Designing a minibinder against a DUF4258 protein

The surface covered by this binder, on a DUF4258 domain-containing protein from the Parcubacteria group, ran from a helix across several strands to the neighbouring loops. The helix offered histidine and phenylalanine rings beside charged side chains. The strands mixed hydrophobic residues with an arginine, and the loops added polar groups able to form hydrogen bonds.

Target sequence: MKFDSPYGIVTLTNERKAHILTFHPDVKNCFHHFAETLANPNIAISSAHNPSVVICYRFLARRKKYLAIVVRTGAHPFILTAYLAKKPKRSIL

The binder had 65 residues and four helices, and started from this sequence: MTLEEIKQLAKEKYGITPKQFEEILSKKGAKEKFDKLFSYYKKNDTPGNEETAINLIEEFLIALQ

Computed backbone of the complex, before any changes:
């Protein structure tokens, strides 16, 4: 799957989708939010220790939680993982 | 993939010394999170492919925020 974003066209591989479902099963019914979250993030926070990693957030009102999509930016941007969070967080370290 | 290789890559790519990596692992819940991710990425590791180890390190650091 491919998504438009401020960081270029972001890829979600089948392996990364399976990984997300393994570690964050509550994302199961949130994949239809990925396109808008990546195209127009409400909040985007880069990691202080790795500026090539950006977390794109979108608030999901029905869940009362943020969808967080972790993107490794660069020449071939891809989704590293995704999860639900009560609020956006900065990466530490 | 071994823990020692992970620590060396964390040093080379992110400037996290092995001592600092152990300090991070000692934080509440960090070891459990690391072990779960390490087990997953170790099963899916391709010998000579450091990208798997880099993905592990990046995902682990994000999980700790």
């Amino acid at each position: 799957m491919k998504f438009d974003s401020p960081y270029g066209i972001v890829t979600l591989t089948n392996e990364r989708k399976a990984h997300i479902l393994t570690f964050h099963p509550d994302v199961k019914n949130c994949f239809h939010h990925f396109a808008e979250t990546l195209a127009n993030p409400n909040i985007a926070i880069s990691s202080a220790h790795n500026p090539s990693v950006v977390i794109c957030y979108r608030f999901l009102a029905r869940r009362k939680k943020y969808l967080a999509i972790v993107v490794r930016t660069g020449a071939h941007p891809f989704i590293l993982t995704a999860y639900l969070a009560k609020k956006p967080k900065r990466s530490i370290l | 993939m071994t823990l020692e290789e992970i620590k060396q890559l964390a040093k080379e790519k992110y400037g996290i010394t092995p001592k600092q990596f152990e300090e991070i692992l000692s934080k509440k819940g960090a070891k459990e999170k690391f072990d779960k991710l390490f087990s997953y990425y170790k099963k899916n590791d391709t010998p000579g492919n450091e990208e798997t180890a880099i993905n592990l390190i990046e995902e682990f650091l994000i999980a700790l925020q």

All structures and binding outcomes here came from computation, and none was measured. A script chose the changes and applied each set to the best design so far, called the template. Changes always refer to the binder, and target residues are identified as such.

1. Y14->F/L37->K/Y40->W altered both sides of the interface. Binder Y14 had rested against target H49 and N50, and binder L37 against target F23. Binder Y40 had touched target H19 and F23 and hydrogen-bonded to target E15. The design ranked far worse than the start and could not be placed reliably on the target. Putting a charge beside a hydrophobic ring may have hurt, though the removal of both tyrosine hydroxyls could also have contributed.

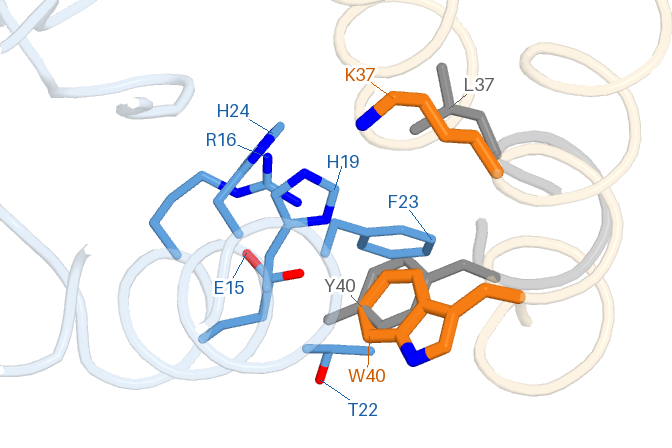
Y40->W and L37->K near target E15, H19 and F23, with old side chains in gray, new ones in orange and target residues in blue. Each close-up shows one of several predicted models, with close polar atoms joined by dashes; the text goes by what most predictions agree on, which may be fewer bonds.

2. Y40->W/A63->L enlarged the helix 3 ring facing target E15, H19 and F23, along with a helix 4 alanine that had no lasting contact. The ranking was essentially unchanged, so the start remained the template. The tryptophan touched target A18, H19, T22 and F23 and hydrogen-bonded to target E15 and H19, while the leucine reached target H24 and Y83. Wider contact alone did not make a better predicted binder.

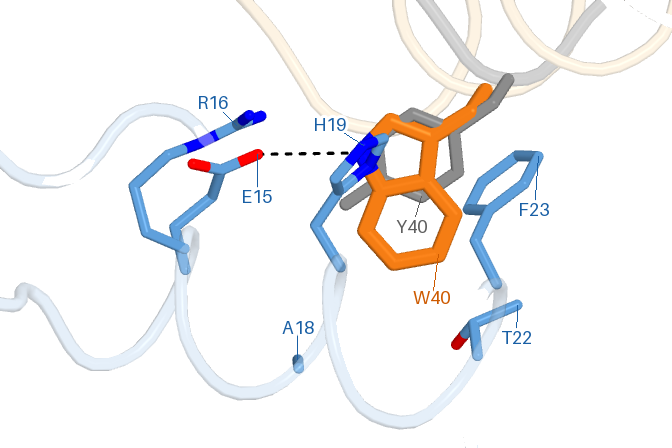
Y40->W beside target E15, A18, H19, T22 and F23.

3. Y40->W/I62->V paired the same ring change with a shorter side chain in helix 4, where the isoleucine had leaned on target V70 and Y83. This design ranked better and became the template. The tryptophan lay against target H19 and F23. The valine met target I55 and V70, with a backbone hydrogen bond to target K89. Comparison with design 2 suggested that losing a methyl group let the helix sit more comfortably, although neither change was tested alone.

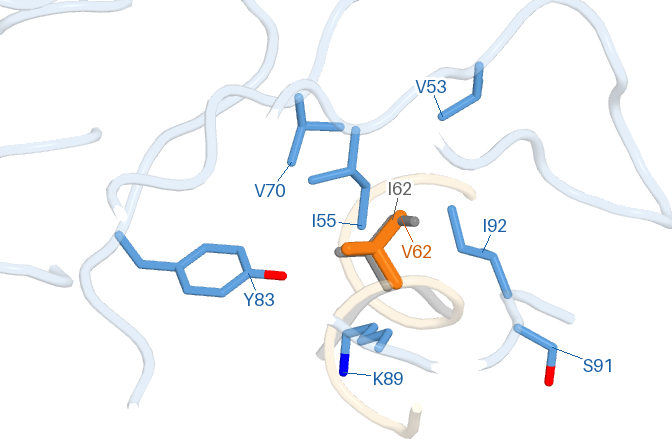
I62->V among target I55, V70, Y83 and K89.

4. L37->K/E51->G replaced the leucine on target F23 and the helix 4 glutamate that formed a salt bridge with target R72. The result was a far poorer predicted binder, with no dependable bound arrangement. As in design 1, lysine probably suited the phenylalanine ring badly. The flexibility of glycine may also have loosened helix 4.

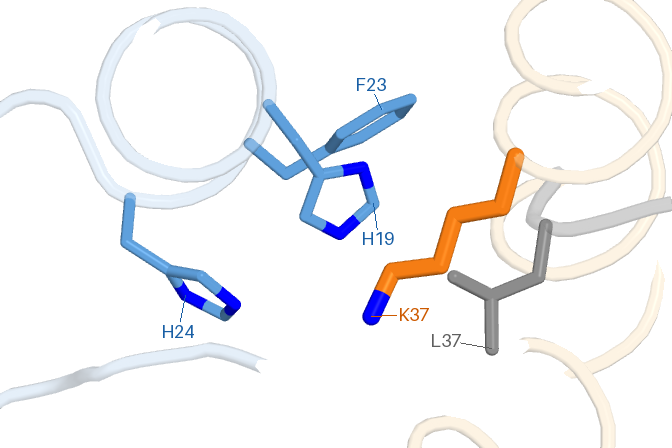
L37->K near target H19, F23 and H24.

5. N55->F/L61->I/V62->D fell entirely within helix 4. The asparagine had hydrogen-bonded to target R72 and touched target L80, the leucine had grazed target I92 and L93, and the valine had sat on target I55 and V70. The design ranked far worse, and its position on the target was uncertain. Burying aspartate against hydrophobic side chains is costly, and phenylalanine cannot replace an amide's hydrogen bond, so either could have been responsible.

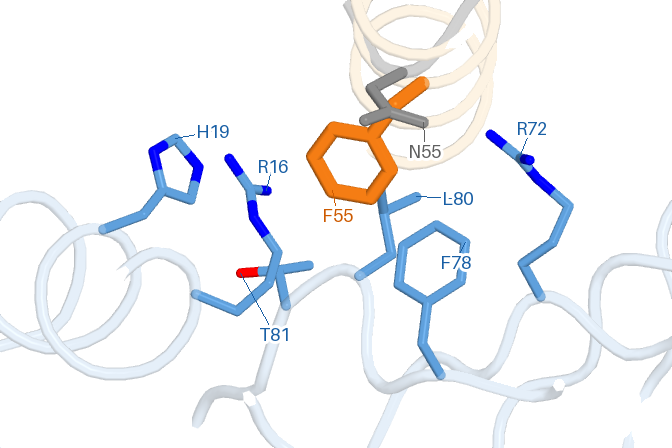
N55->F, laid onto the earlier design's pose, near target R72, F78 and L80.

6. In W40->F/D45->P/E51->D/V62->I, the tryptophan had covered target H19 and F23, the glutamate had paired with target R72, and the valine had met target I55 and V70. The loop aspartate had no regular partner on the target. This combination ranked far worse and gave no trustworthy complex. A smaller ring, a stiffer loop, a shorter acid and added bulk were all possible causes.

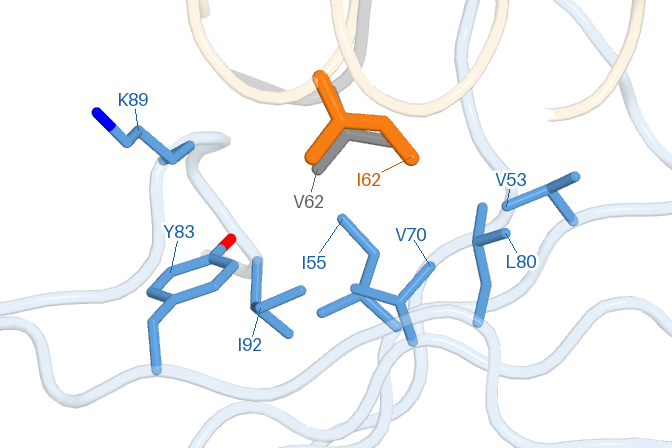
V62->I beside target I55, V70 and Y83.

7. I6->V/Q20->K/G48->S/E58->D included only one residue in steady contact: binder E58, which had hydrogen-bonded to target N50, touched target V53 and formed a salt bridge with target R72. A better predicted binder emerged, and all four changes entered the template. The aspartate kept the salt bridge and the contact with target V53. Elsewhere, binder Y14 gained a hydrogen bond to target N50, binder Q65 gained one to target S47, and binder L61 reached target H49. The shorter acid may have made room for these contacts, though the other changes could have helped too.

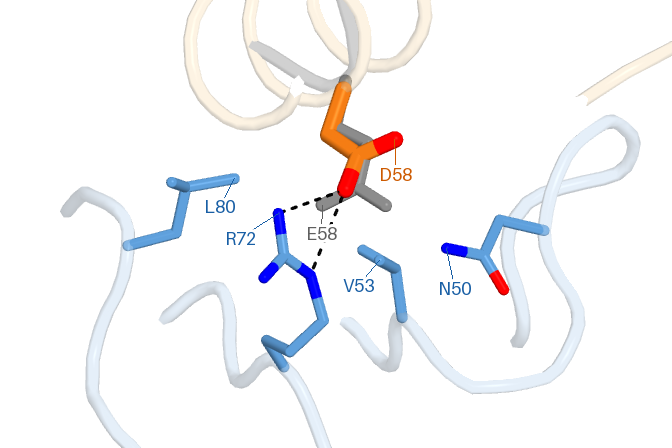
E58->D with target N50, V53 and R72.

8. L3->K/L37->I/D58->E changed a helix 1 residue outside the interface, the leucine on target F23, and the aspartate paired with target R72. It ranked far worse. The isoleucine still touched target F23, but the glutamate lay against target N50 and V53 without the salt bridge, and binder E59 lost its hydrogen bond to target T81. The longer acid plausibly disturbed the polar contacts along helix 4.

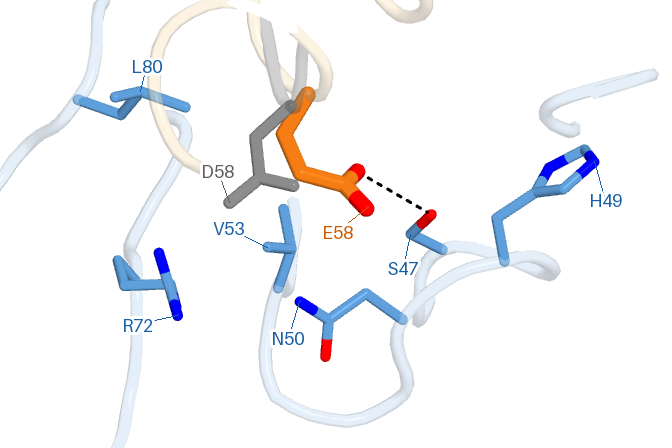
D58->E near target H49, N50, V53 and R72.

9. L9->I/W40->Y/V62->I/A63->H restored the starting residues at position 40, facing target H19 and F23, and position 62, facing target I55 and V70. Binder A63 had only brushed target K89, and binder L9 had no consistent contact. The design ranked worse. The tyrosine hydrogen-bonded to target E15, and binder I62 and H63 both reached target Y83, but binder Q65 lost its hold on target S47. Extra bulk may have displaced the end of the binder.

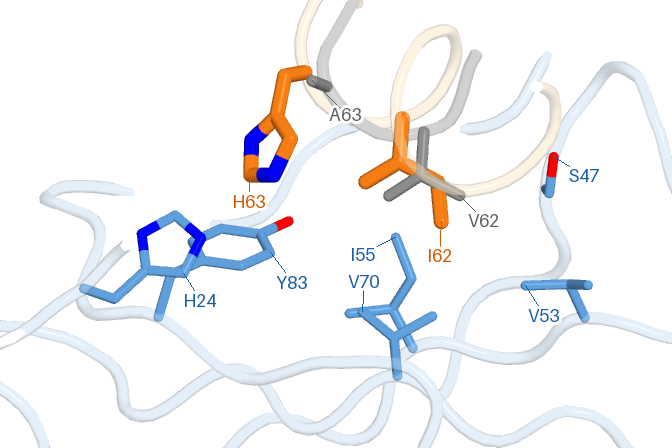
V62->I and A63->H among target S47, I55, V70 and Y83.

10. W40->F/S48->G shrank the ring on target H19 and F23 and removed a loop serine with no stable target contact. This was a poorer predicted binder. The phenylalanine retained only target F23, and binder Q65 parted from target K89. Reduced coverage of the target helix was one likely reason, and a floppier loop was another.

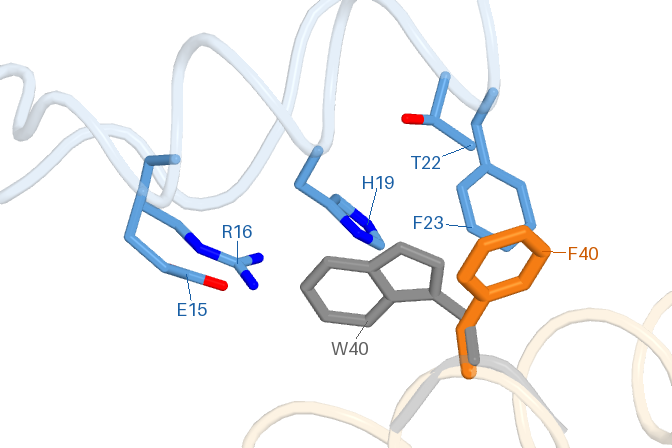
W40->F facing target H19, T22 and F23.

11. K27->R/E51->Q/T52->N neutralized the glutamate paired with target R72 and changed two residues that had no persistent contact. It ranked better and was carried forward as the template. The glutamine only skimmed target R72, and the other new residues stayed out of the interface. The contacts did not explain the gain, but the salt bridge from position 51 was evidently dispensable here.

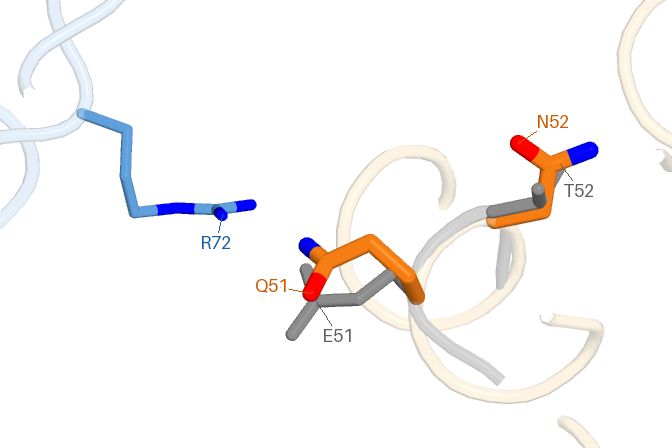
E51->Q and T52->N with target R72.

12. W40->K/N55->W/V62->L replaced the ring now spanning target H19, T22 and F23, the asparagine bonded to target R72, and the valine on target V70. The design ranked far worse, with no clear way of docking. It gave up an aromatic surface while enlarging two inward-facing residues at the helix 4 interface, which may have combined a gap with crowding.

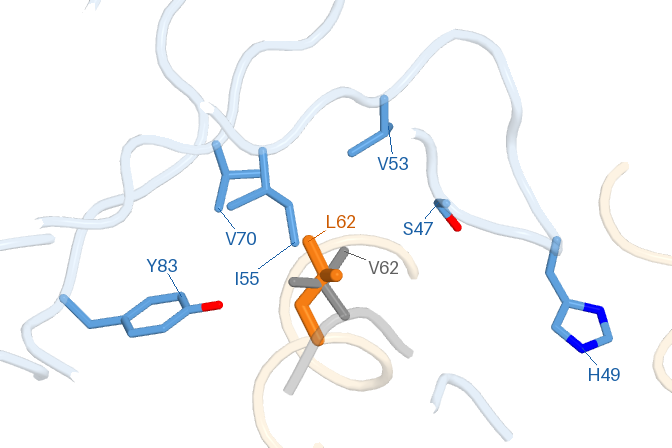
V62->L near target V53, I55, V70 and Y83.

13. K36->F/V62->W put aromatic rings in place of a helix 3 lysine that had lightly touched target F23 and the valine on target V70. Predicted binding was far poorer, and the complex could not be modelled with confidence. Tryptophan was probably too large for the valine's site, although the phenylalanine could not be ruled out as a cause.

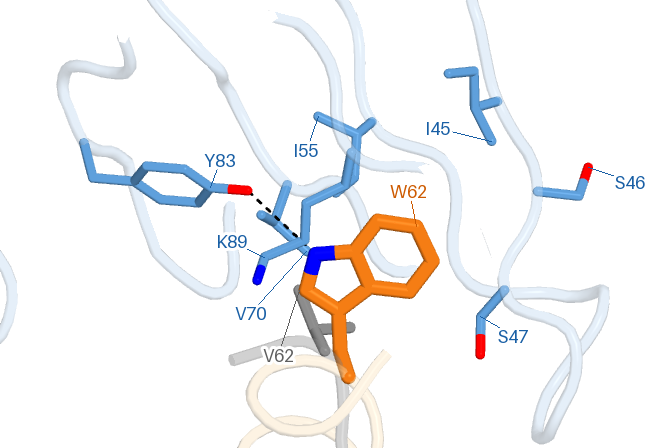
V62->W among target S47, I55, V70 and Y83.

14. W40->N/Q65->V changed the ring on target H19, T22 and F23 and the terminal glutamine, which had hydrogen-bonded to target S47 and touched target K89 and I92. The design ranked worse. The asparagine hydrogen-bonded to target H19 and still met target F23, while the valine kept only target K89. Both covered less surface, and valine has no polar side chain, which probably weakened the predicted grip at both sites.

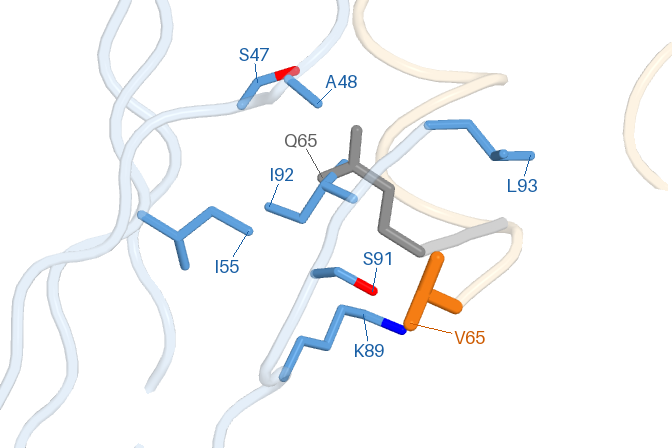
Q65->V beside target S47, K89 and I92.

15. W40->L/D58->Y exchanged the same tryptophan and the aspartate, which in this template bonded to target H49 as well as R72. The binder ranked far worse and adopted a different pose. The leucine had no lasting contact, while the tyrosine lay among target S47, H49, N50, V53 and L93 and hydrogen-bonded to target S91. These new contacts apparently could not make up for the lost salt bridge and ring packing.

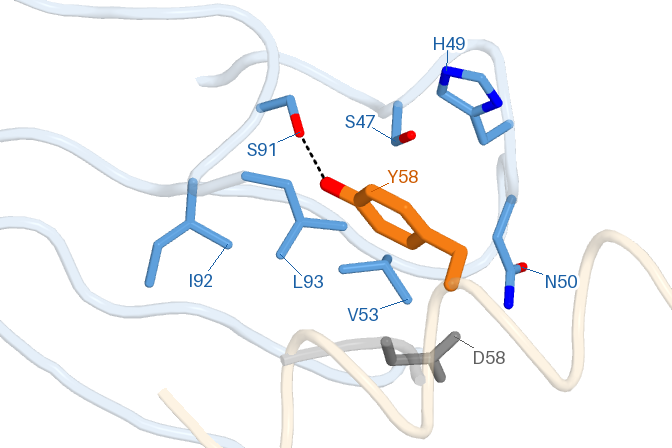
D58->Y with target S47, H49, N50, S91 and L93.

16. Y14->L/Y41->Q/E59->N/V62->L reached across the interface. Binder Y14 had bonded to target N50, binder Y41 had bonded to target R16, and binder V62 had rested on target V70. Binder E59 had formed a salt bridge with target R16 and hydrogen bonds with target H19 and T81. The design was a far poorer predicted binder, without a reliable placement. Disrupting the network around target R16 was a plausible cause, inseparable from the other changes.

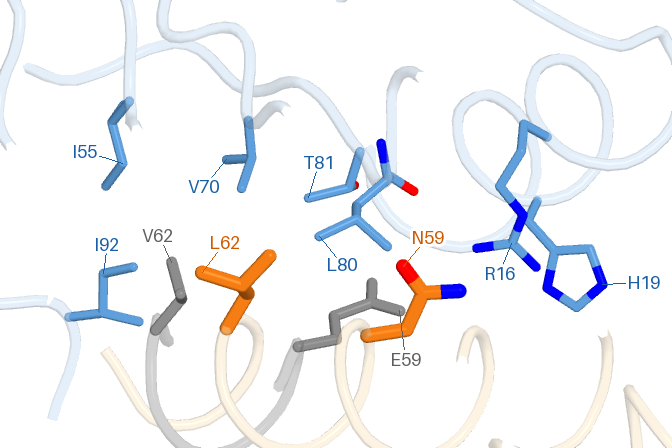
V62->L and E59->N near target R16, H19, V70 and T81.

17. W40->Y/N49->P/D58->E/V62->I returned to the starting residues opposite target F23, R72 and V70, and put proline at a helix 4 position outside the interface. It ranked far worse. The tyrosine bonded to target E15, and the isoleucine touched target V70, Y83 and I92. The glutamate kept the salt bridge but bonded to target N50 instead of H49, while binder Y14 lost target N50. That rearrangement may have been costly, as may the proline or the larger residue at position 62.

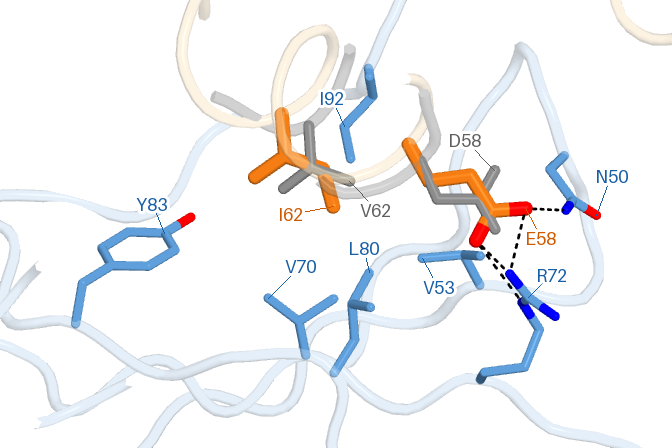
V62->I and D58->E among target N50, V70, R72 and Y83.

18. W40->F/D58->E/L61->F altered the ring on the target helix, the acid between target H49 and R72, and the leucine on target H49. The ranking was far worse. Binder F40 covered target H19 and F23 but missed target T22, and binder F61 stayed on target H49. The glutamate again bonded to target N50 as binder Y14 lost that bond, hinting at competition, and binder Q65 let go of target K89.

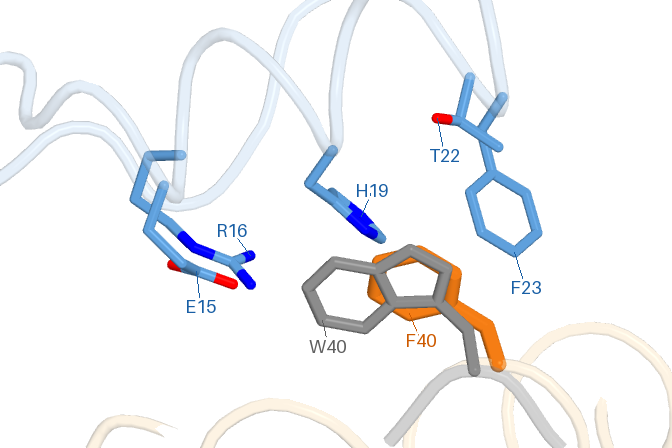
W40->F beside target H19, T22 and F23.

19. W40->Y/D58->E changed just the tryptophan on target H19, T22 and F23 and the aspartate on target H49, V53 and R72. This too was a far poorer predicted binder. The tyrosine traded target T22 for a bond to target E15, and the glutamate once more took over the bond from binder Y14 to target N50. Design 9 had carried the tyrosine with a smaller penalty, so the longer acid seemed the likelier main cause.

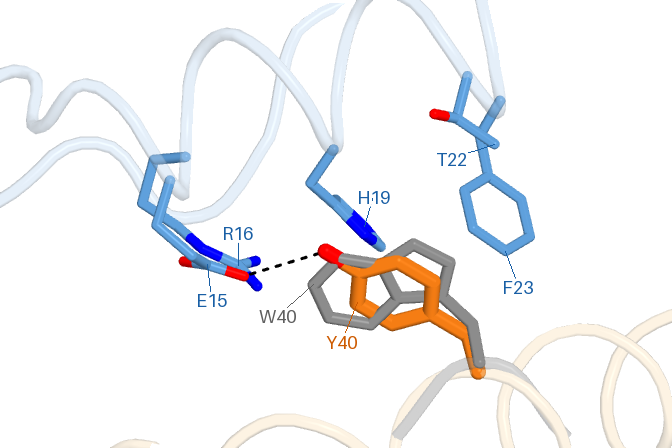
W40->Y near target E15, H19, T22 and F23.

The best overall was design 11, which ranked far better than the start and had a confidently predicted interface. It carried I6->V/Q20->K/K27->R/Y40->W/G48->S/E51->Q/T52->N/E58->D/I62->V.

Final sequence: MTLEEVKQLAKEKYGITPKKFEEILSRKGAKEKFDKLFSWYKKNDTPSNEQNAINLIDEFLVALQ

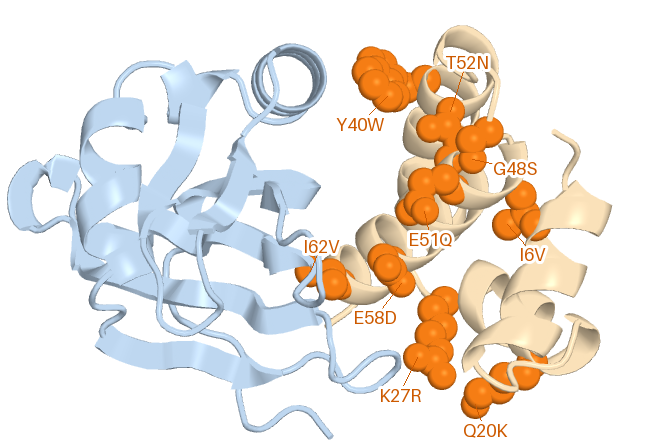
The whole final complex, with the target in pale blue, the binder in pale orange and side chains that differ from the start as orange spheres.

Against the target helix, the predictions favored a broad aromatic ring with a hydrophobic neighbour: binder W40 over target H19, T22 and F23, with binder L37 beside it. Against the strands they favored short side chains, with binder V62 on target V70 and binder D58 between target H49 and R72. Polar contacts completed the modelled interface. Binder Y41 and E59 held target R16, binder N55 held target R72, and binder Y14 and Q65 bonded to target N50 and S47, respectively.

The predictions disfavored designs with lysine at binder position 37, a smaller replacement for tryptophan at 40, an aromatic ring at 55, a longer replacement for aspartate at 58, or added bulk or charge at 62. Because changes always came in groups, these preferences remained inferences. Taken together, they pointed to generous coverage of the target helix and a compact face on helix 4 that left the surrounding hydrogen bonds intact.